# Designing an antibody Fv against ribosomal protein uL29

Our target was large ribosomal subunit protein uL29.

Target sequence: MKRTDLRELRELSLAALEQRAKETKEELFNLRFSLRTGHLSDFSRVKIVRRTYAQIQTAISEKRLAEARHGAA

Starting Fv, numbered sequentially along each chain: VH: EVQLVESGGGLVQPGGSLRLSCAASGFDLRRERISWVRQAPGKGLEWVASIRDEFITRDYADSVKGRFTISADTSKNTAYLQMNSLRAEDTAVYYCARVDYFNRYIYLWGQGTLVTVSS VL: DIQMTQSPSSLSASVGDRVTITCRASQDIDRLLAWYQQKPGKAPKLLIYSASKLESGVPSRFSGSGSGTDFTLTISSLQPEDFATYYCQQTLITPLTFGQGTKVEIK

Predicted complex (target, then binder):
């Protein structure tokens, strides 16, 4: 799996980022469920996906801040 | 050497079944998003199915839902497409495809395997 | 589902011509669009991802532009090896749908 590139995340619109965040949160849920039920033995995937979710949320926050500044101007 | 190699295509009668394989080399399939994309003779590309999230999540096109099952075997580093209740319109070259995790474009295609459904 | 419409469905051009192919999405897909090239009997090959990013090893005469619903693939100076069928694909949301294809033929 390729590493998430924060520069690429910053190029997406807020709507597209929110769609990706929803999908990544669903992935986290599925992985945690599989880990709890013994179908997944590798914790490293959960860590990678959690990091990806955090990066997406950072990009969302940056977009919201930028939009607030333009709206205030 | 990073590649995907499909196999298992052939001639099958309507209503029959066939299982396609997609063997991955040079990378761990479990960590990937894998899709099957088909192309009917002389026609365009059609997404068929995807497997993702450590093989947990499986998505299907409406045209194959209930008839096709995507799966994978970590020990063989191979994905599969089980095709049941085959119809003439399922005749196509079937490609497996490695999909970018975040931006979801296909950056590695297999060579394809031909499935012909006819009497 | 998001429908992708390519235009034209086919075209004839000479070596050296500037070729433009368009792709329209039925709804806003941001910049999440890929372009593929396919030659007869071969698997497709990625050219452009994220609307405008050139895949490694793809000649610089290929370029992509657009966002939202309208996208363009441009070949600045057509070469003999560029006669092929070209497909766009939206990569925002499943099902990840393709355009119908544009066949580029020698005039």
């Amino acid at each position: 799996m390729k590493r998430t590139d924060l520069r690429e995340l910053r190029e997406l619109s807020l709507a597209a980022l929110e769609q990706r965040a929803k999908e990544t949160k669903e992935e986290l849920f599925n992985l945690r469920f599989s880990l709890r039920t013994g179908h997944l033995s590798d914790f490293s995937r959960v860590k990678i996906v959690r990091r990806t979710y955090a990066q997406i949320q950072t990009a969302i926050s940056e977009k919201r801040l930028a939009e607030a500044r333009h709206g205030a101007a | 050497e990073v590649q995907l190699v499909e196999s298992g295509g052939g001639l099958v009668q309507p209503g029959g079944s066939l299982r396609l394989s997609c063997a991955a080399s040079g990378f761990d399939l479990r960590r990937e998003r894998i899709s099957w994309v088909r192309q009917a003779p002389g026609k365009g590309l059609e997404w068929v199915a995807s497997i993702r999230d450590e093989f947990i999540t499986r998505d299907y096109a409406d045209s194959v839902k209930g008839r096709f099952t995507i799966s994978a075997d970590t020990s063989k580093n191979t994905a599969y497409l089980q095709m049941n209740s085959l119809r003439a319109e399922d005749t196509a070259v079937y490609y497996c495809a490695r999909v970018d995790y975040f931006n979801r474009y296909i950056y590695l295609w297999g060579q394809g395997t031909l499935v012909t459904v006819s009497s | 589902d998001i429908q992708m419409t390519q235009s034209p469905s086919s075209l004839s051009a000479s070596v050296g011509d500037r070729v433009t192919i368009t792709c329209r999405a039925s709804q806003d897909i941001d910049r999440l669009l890929a372009w593929y090239q396919q030659k007869p009997g071969k698997a497709p090959k990625l050219l452009i991802y994220s609307a405008s990013k050139l895949e490694s090893g793809v000649p610089s005469r290929f370029s992509g532009s657009g966002s939202g619903t309208d996208f363009t693939l441009t070949i600045s100076s057509l070469q003999p090896e560029d006669f092929a069928t070209y497909y766009c694909q939206q990569t925002l949301i499943t099902p990840l749908t393709f355009g119908q294809g544009t066949k580029v033929e020698i005039k």

Every structure and every shift in binding you will meet here came from computation, and none was checked by measurement.

## Trial 1

We begin with heavy p.Phe102Asp + heavy p.Tyr107Ala + light p.Arg31Tyr + light p.Leu92Thr: this binder was predicted to bind far more loosely than its parent, meaning the best design so far, here the starting one.

In the parent, heavy Phe102 of CDR-H3 lay against target Leu9, Leu12, Arg20 and Ile56. A carboxylate would plausibly be unwelcome in such greasy company. But the variant could not be placed reliably on the target, and any of the four replacements could have contributed. None was kept.

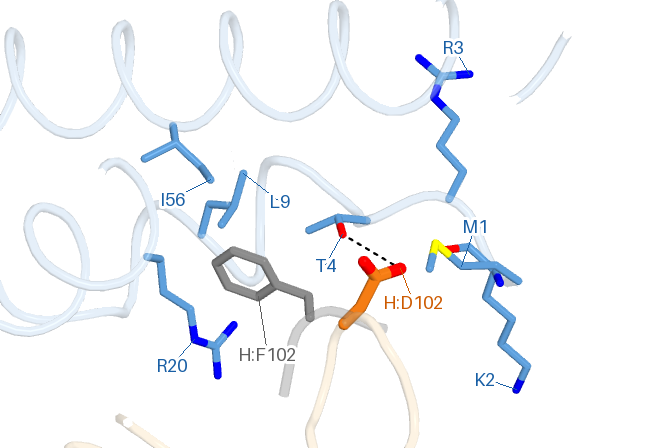
Heavy p.Phe102Asp near target Leu9, Arg20 and Ile56, with the old side chain gray, the new one orange and the target's residues blue. Throughout, dashed lines are the polar contacts of just the one model drawn; only those that persist from model to model count as bonds in the text.

## Trial 2

As a result of heavy p.Arg31Glu + light p.Arg31Ile, predicted affinity increased, and both replacements entered the parent.

In CDR-H1, heavy position 31 exchanged a salt bridge to target Asp42 for contact with Met1. In CDR-L1, light position 31 gave up its salt bridge to target Glu11, but the isoleucine still touched that residue and also reached Leu12, a natural nonpolar partner. Elsewhere, heavy Arg33 paired with target Glu27, and heavy Tyr101 met target Thr52. We cannot divide the credit between the replacements.

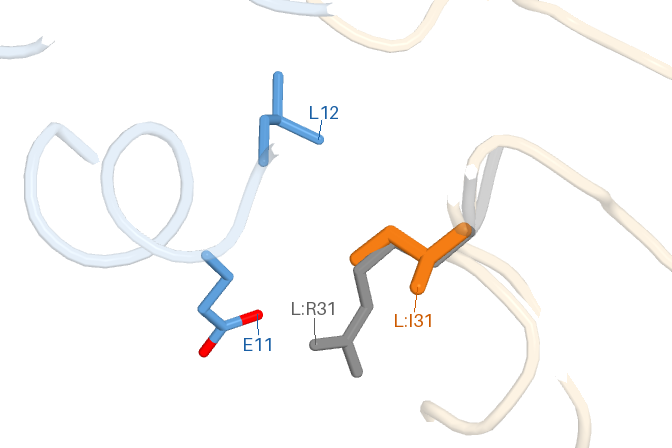
Light p.Arg31Ile beside target Glu11 and Leu12.

## Trial 3

With heavy p.Glu31Lys + heavy p.Asn103Lys + heavy p.Tyr107Asp + light p.Glu55Tyr, the binder was expected to be on par with the parent, which stayed in place.

Heavy Lys31 formed a salt bridge with target Asp42, and heavy Lys103 another with Glu8. Meanwhile target Arg3 lost both its contact with heavy Tyr107 and its salt bridge to light Glu55. Gains and losses may have cancelled.

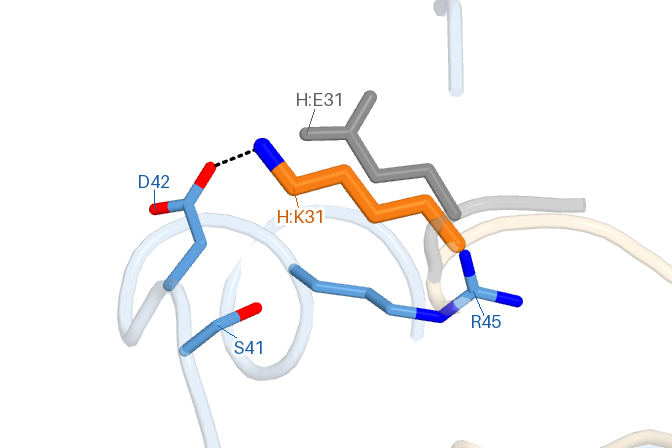
Heavy p.Glu31Lys near target Ser41, Asp42 and Arg45, with the old binder overlaid on the new pose.

## Trial 4

As for heavy p.Glu32Leu + heavy p.Phe102Ser, the modelled binding was much looser, and the pair was dropped.

Heavy Phe102 had rested against target Lys2, Thr4, Leu9, Thr52 and Ile56. Serine kept the backbone hydrogen bond to target Arg20 and added a hydrogen bond to Thr4, but lost that packing. Uncovering a nonpolar surface was probably costly, although heavy position 32 also lost contact with target Met1, and heavy Arg30 its salt bridge to Asp42.

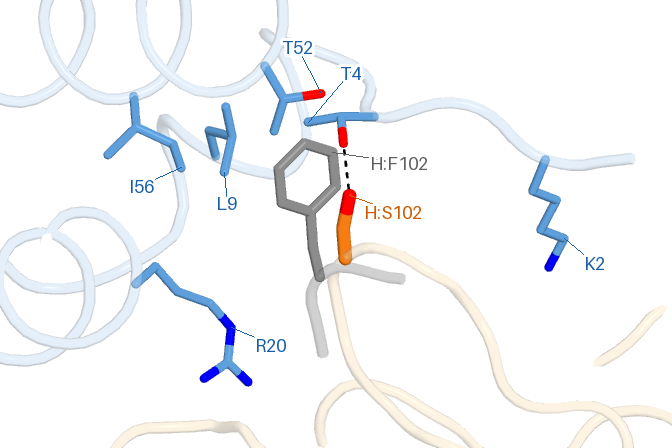
Heavy p.Phe102Ser among target Thr4, Leu9, Arg20 and Ile56.

## Trial 5

Following heavy p.Phe102Leu, computed affinity rose, and leucine was carried forward.

It touched target Thr4 and Leu9 and preserved the backbone hydrogen bond to Arg20, while giving up the ring's contacts with Lys2, Thr52 and Ile56. So contacts alone did not explain the gain. Perhaps a smaller, still hydrophobic side chain fitted between the target's helices more comfortably.

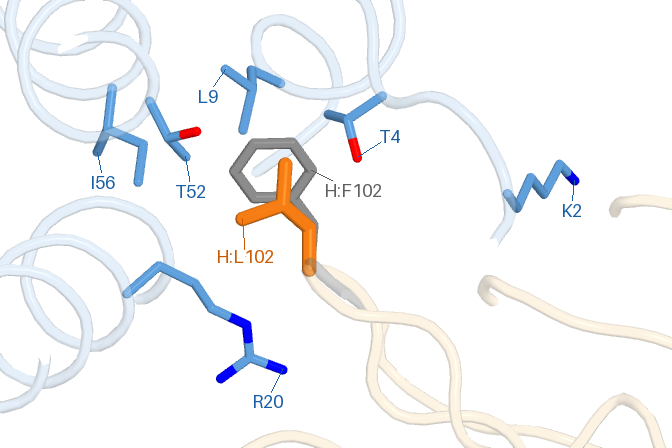
Heavy p.Phe102Leu among target Thr4, Leu9, Thr52 and Ile56.

## Trial 6

Light p.Leu92Gln made what was predicted to be a poorer binder, so leucine stayed.

This CDR-L3 leucine had leaned on target Ala16 and Gln19, a helical turn apart. Glutamine retained only the backbone hydrogen bond to Arg20. Since this replacement came alone, we can reasonably infer that the nonpolar contact mattered and a polar amide could not supply it.

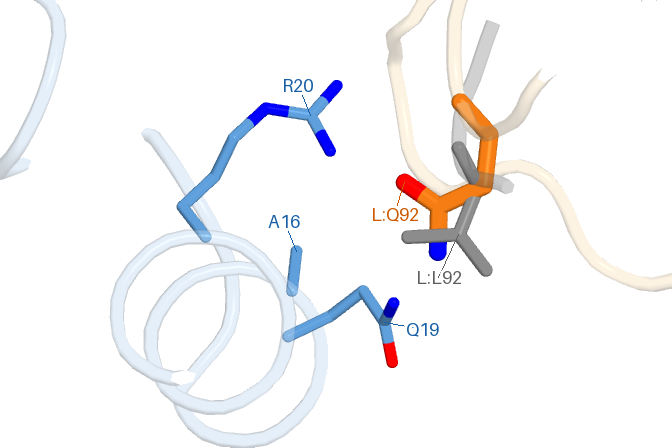
Light p.Leu92Gln beside target Ala16, Gln19 and Arg20.

## Trial 7

Turning to heavy p.Asp53Ala, the variant was modelled to bind much like the parent and was not adopted.

Heavy Asp53 in CDR-H2 had pressed against target Glu27, two negative charges together. Alanine made no lasting contact, while heavy Arg52 gained a salt bridge to Glu27. Relief from repulsion may have been offset by the lost packing.

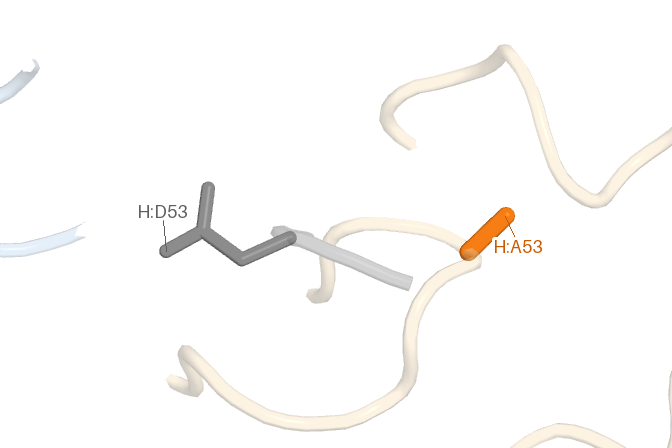
Heavy p.Asp53Ala, with the old binder overlaid on the new pose and no target residue near enough to draw.

## Trial 8

As a result of heavy p.Arg33Tyr + light p.Ile93Gln, predicted affinity decreased, and the parent stood.

Neither side chain at heavy position 33 engaged the target steadily. Light Ile93 in CDR-L3 had lain against target Gln19, whereas glutamine only grazed Gln19 and Glu23. That echoed trial 6, but heavy Glu32 also lost contact with target Met1, so an indirect effect of the neighbouring tyrosine remained possible.

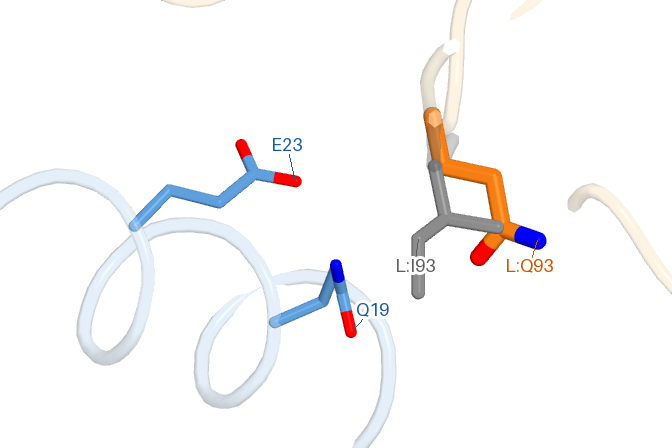
Light p.Ile93Gln near target Gln19 and Glu23.

## Trial 9

Carrying heavy p.Glu54Tyr + light p.Leu92Trp, the design was expected to be a weaker binder and was set aside.

Heavy Glu54 had touched target Arg45; tyrosine also reached Leu40 and Asp42, hydrogen bonding to the latter. Light Trp92 kept target Ala16 and the backbone bond to Arg20, but traded Gln19 for Ala15. The bulky indole may have suited that helix less well, though neither replacement was tested alone. Notice that added contacts did not guarantee improvement.

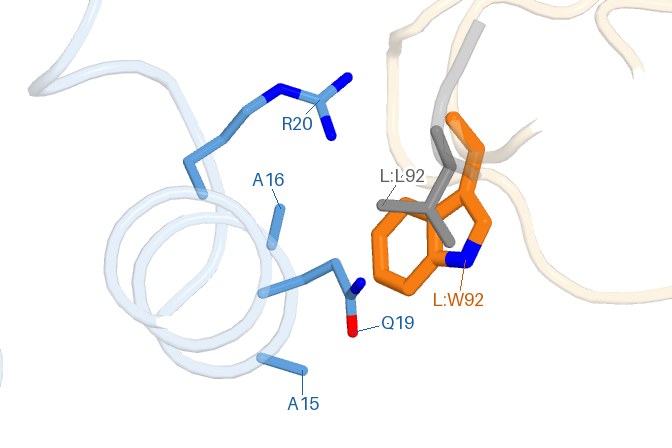
Light p.Leu92Trp beside target Ala15, Ala16, Gln19 and Arg20.

## Trial 10

In the case of heavy p.Tyr101Gly + light p.Leu32Phe + light p.Tyr49Leu + light p.Leu92Val, binding was predicted to be far looser, and nothing was retained.

Heavy Tyr101 in CDR-H3 had contacted target Met1, Glu27 and Thr52, with a hydrogen bond to Glu27. Light Leu32 and Leu92 had covered target Leu12, Ala16 and Gln19, while light framework Tyr49 merely brushed Lys2. Glycine removed an entire side chain and may have loosened the loop, but without a trustworthy model of the complex, that remained a suspicion.

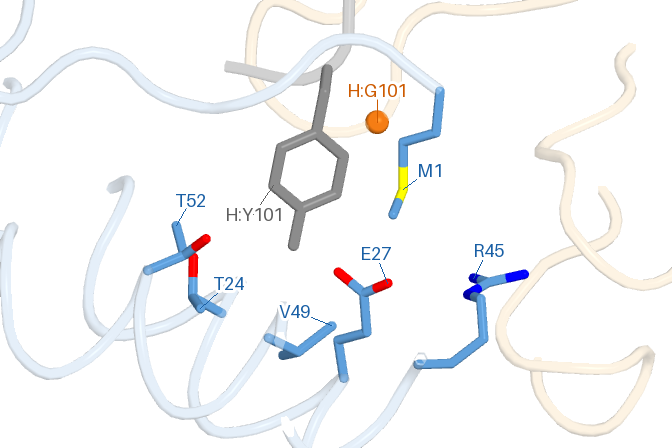
Heavy p.Tyr101Gly near target Met1, Glu27, Val49 and Thr52.

## Trial 11

After heavy p.Ile56Val, computed affinity held, and the parent kept its isoleucine.

That CDR-H2 side chain had touched target Leu31; valine touched both Leu31 and Asn30. Both residues are branched and nonpolar, so this spot apparently tolerated being one carbon shorter.

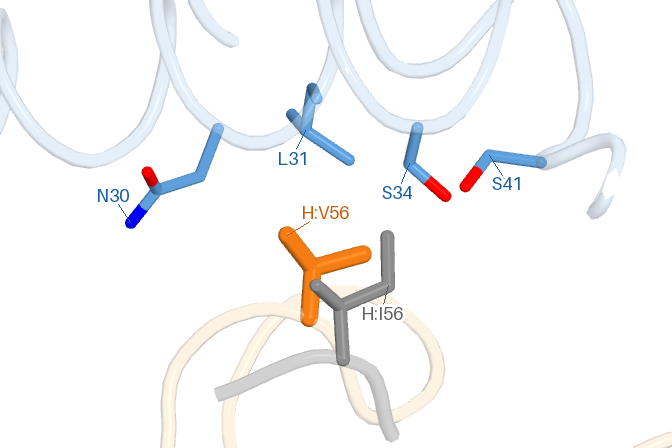
Heavy p.Ile56Val beside target Asn30 and Leu31.

## Trial 12

Heavy p.Tyr101Ser + light p.Leu32Ile gave a far poorer binder by prediction, and both were discarded.

Light Ile32 still met target Leu12, as leucine had. Heavy Ser101, however, only skimmed target Met1, losing Thr52 and the hydrogen bond to Glu27. The contacts therefore pointed toward the missing tyrosine, without isolating it. Serine has a hydroxyl too, but lacks the ring that gives it reach and packing surface.

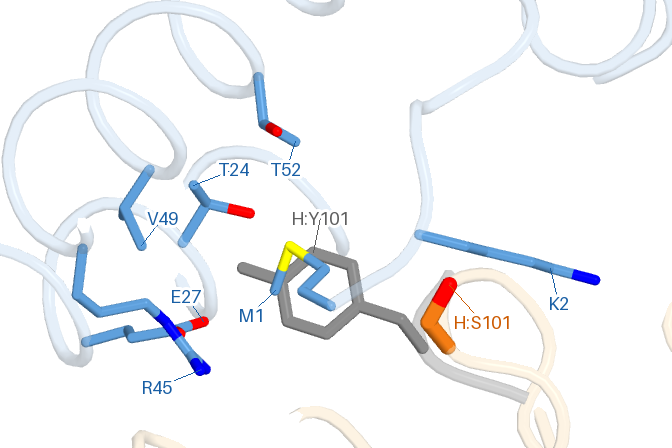
Heavy p.Tyr101Ser near target Met1, Glu27 and Thr52.

## Trial 13

Now take heavy p.Thr57Ile + heavy p.Asn103Phe + heavy p.Arg104Lys + light p.Asp30Ser: this design was predicted to bind more tightly and became the parent.

Heavy Asn103 had scarcely reached the target, whereas phenylalanine settled against its Thr4, Glu8, Leu9 and Leu12. Heavy Ile57 exchanged a hydrogen bond to target Asn30 for packing along Glu26, Glu27 and Asn30. Heavy Lys104 preserved the salt bridge to target Glu23, still close to the like-charged Arg20. Light Ser30 lost some packing but kept the hydrogen bond to the backbone of target Ser13. Burying more nonpolar surface was a plausible reason, though the gain belonged to all four together.

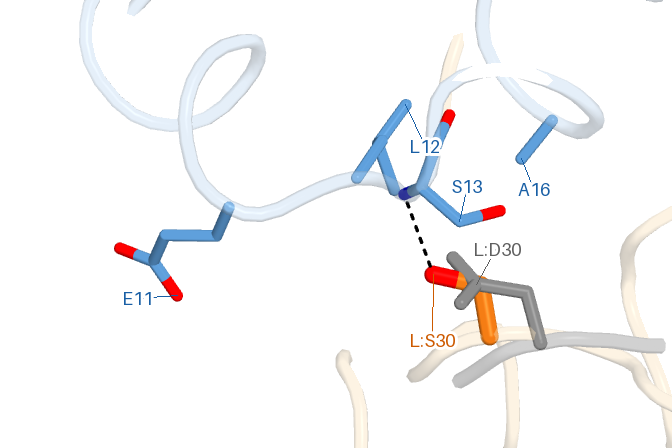
Light p.Asp30Ser beside target Leu12, Ser13 and Ala16.

## Trial 14

With heavy p.Ile57Phe + heavy p.Tyr107Trp + light p.Lys53Asp + light p.Glu55Lys, modelled affinity fell, leaving the parent unchanged.

Heavy Phe57 kept target Asn30 but lost Glu26 and Glu27. In CDR-L2, light Asp53 swapped a salt bridge with target Glu11 for one with Arg7, and sat near the negative Glu8. Neither heavy Trp107 nor light Lys55 maintained its predecessor's contact with target Arg3. The reversed charges may have matched this surface poorly, but the lost packing could also have been responsible.

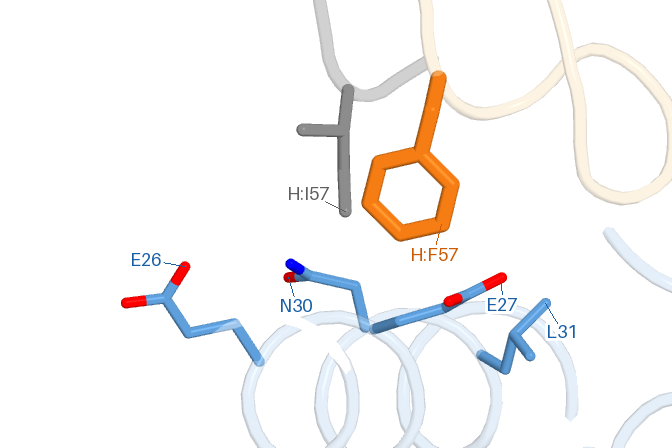
Heavy p.Ile57Phe near target Glu26, Glu27 and Asn30.

## Trial 15

Heavy p.Leu102Tyr + heavy p.Phe103Glu was expected to make a much poorer binder, and the pair was rejected.

Heavy Tyr102 kept leucine's contacts and added hydrogen bonds to target Lys2 and Thr52. Heavy Glu103 still touched target Thr4, but abandoned Leu9 and Leu12 and brought a negative charge close to Glu8. Repulsion and lost hydrophobic cover probably hurt, and a ring at heavy position 102 may have added to the cost.

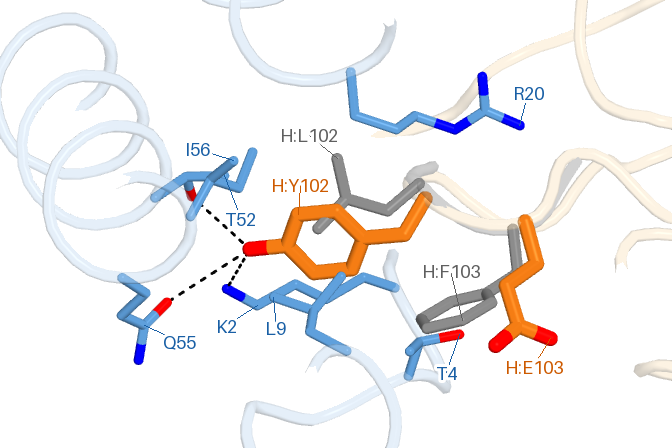
Heavy p.Leu102Tyr + heavy p.Phe103Glu among target Lys2, Thr4, Leu9 and Thr52.

## Trial 16

As for heavy p.Glu31Lys + heavy p.Glu54Asp + heavy p.Leu102Phe + heavy p.Lys104Arg, computed binding was looser, and the parent remained.

Heavy positions 31 and 54 were marginal contacts before and after, and heavy Arg104 had the same partners as lysine. Heavy Phe102 lay against target Leu9, Leu12, Arg20 and Ile56 but left Thr52, while heavy Asp100 and Tyr105 lost their hydrogen bonds to target Thr4. The ring may have displaced the loop, which would agree with the preference for leucine in trial 5.

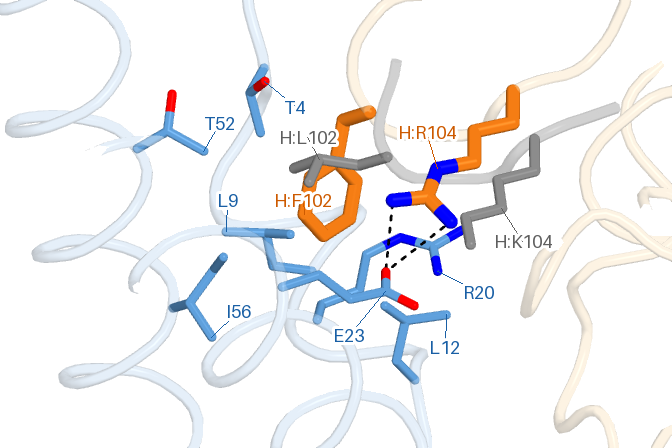
Heavy p.Leu102Phe + heavy p.Lys104Arg among target Thr4, Leu9, Arg20 and Glu23.

## The final design and what the predictions favored

The best design came from trial 13 and was predicted to bind far better than the start, with a confidently modelled interface. It carried heavy p.Arg31Glu + p.Thr57Ile + p.Phe102Leu + p.Asn103Phe + p.Arg104Lys, and light p.Asp30Ser + p.Arg31Ile.

Final Fv: VH: EVQLVESGGGLVQPGGSLRLSCAASGFDLREERISWVRQAPGKGLEWVASIRDEFIIRDYADSVKGRFTISADTSKNTAYLQMNSLRAEDTAVYYCARVDYLFKYIYLWGQGTLVTVSS VL: DIQMTQSPSSLSASVGDRVTITCRASQDISILLAWYQQKPGKAPKLLIYSASKLESGVPSRFSGSGSGTDFTLTISSLQPEDFATYYCQQTLITPLTFGQGTKVEIK

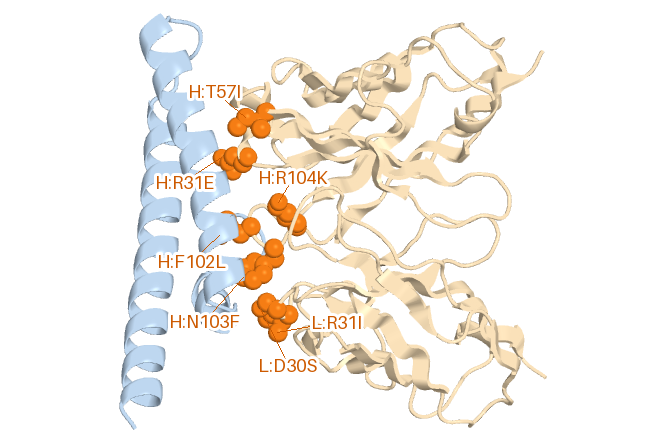
The whole final complex, with the target pale blue, the binder pale orange and side chains that differ from the start as orange spheres.

So what did this target want? The predictions favored a largely hydrophobic CDR-H3 tip: tyrosine at heavy 101 reaching target Glu27, leucine in preference to phenylalanine at heavy 102, and phenylalanine at heavy 103 over target Leu9 and Leu12. Around it, they favored aliphatic side chains at heavy 57 and light 31, 32, 92 and 93. Of these preferences, only those at heavy 102 and light 92 were isolated by single replacements.

At the polar rim, the favored design offered positive charges at heavy 30, heavy 104 and light 53 to target Asp42, Glu23 and Glu11, respectively, and a negative one at light 55 to Arg3. It also made hydrogen bonds to target Thr4 and, through its own backbone, to Arg20.

The predictions argued against small or acidic residues at the CDR-H3 tip, glutamine in place of the nonpolar CDR-L3 contacts, reversed charges in CDR-L2, and assuming that a larger side chain would fit better.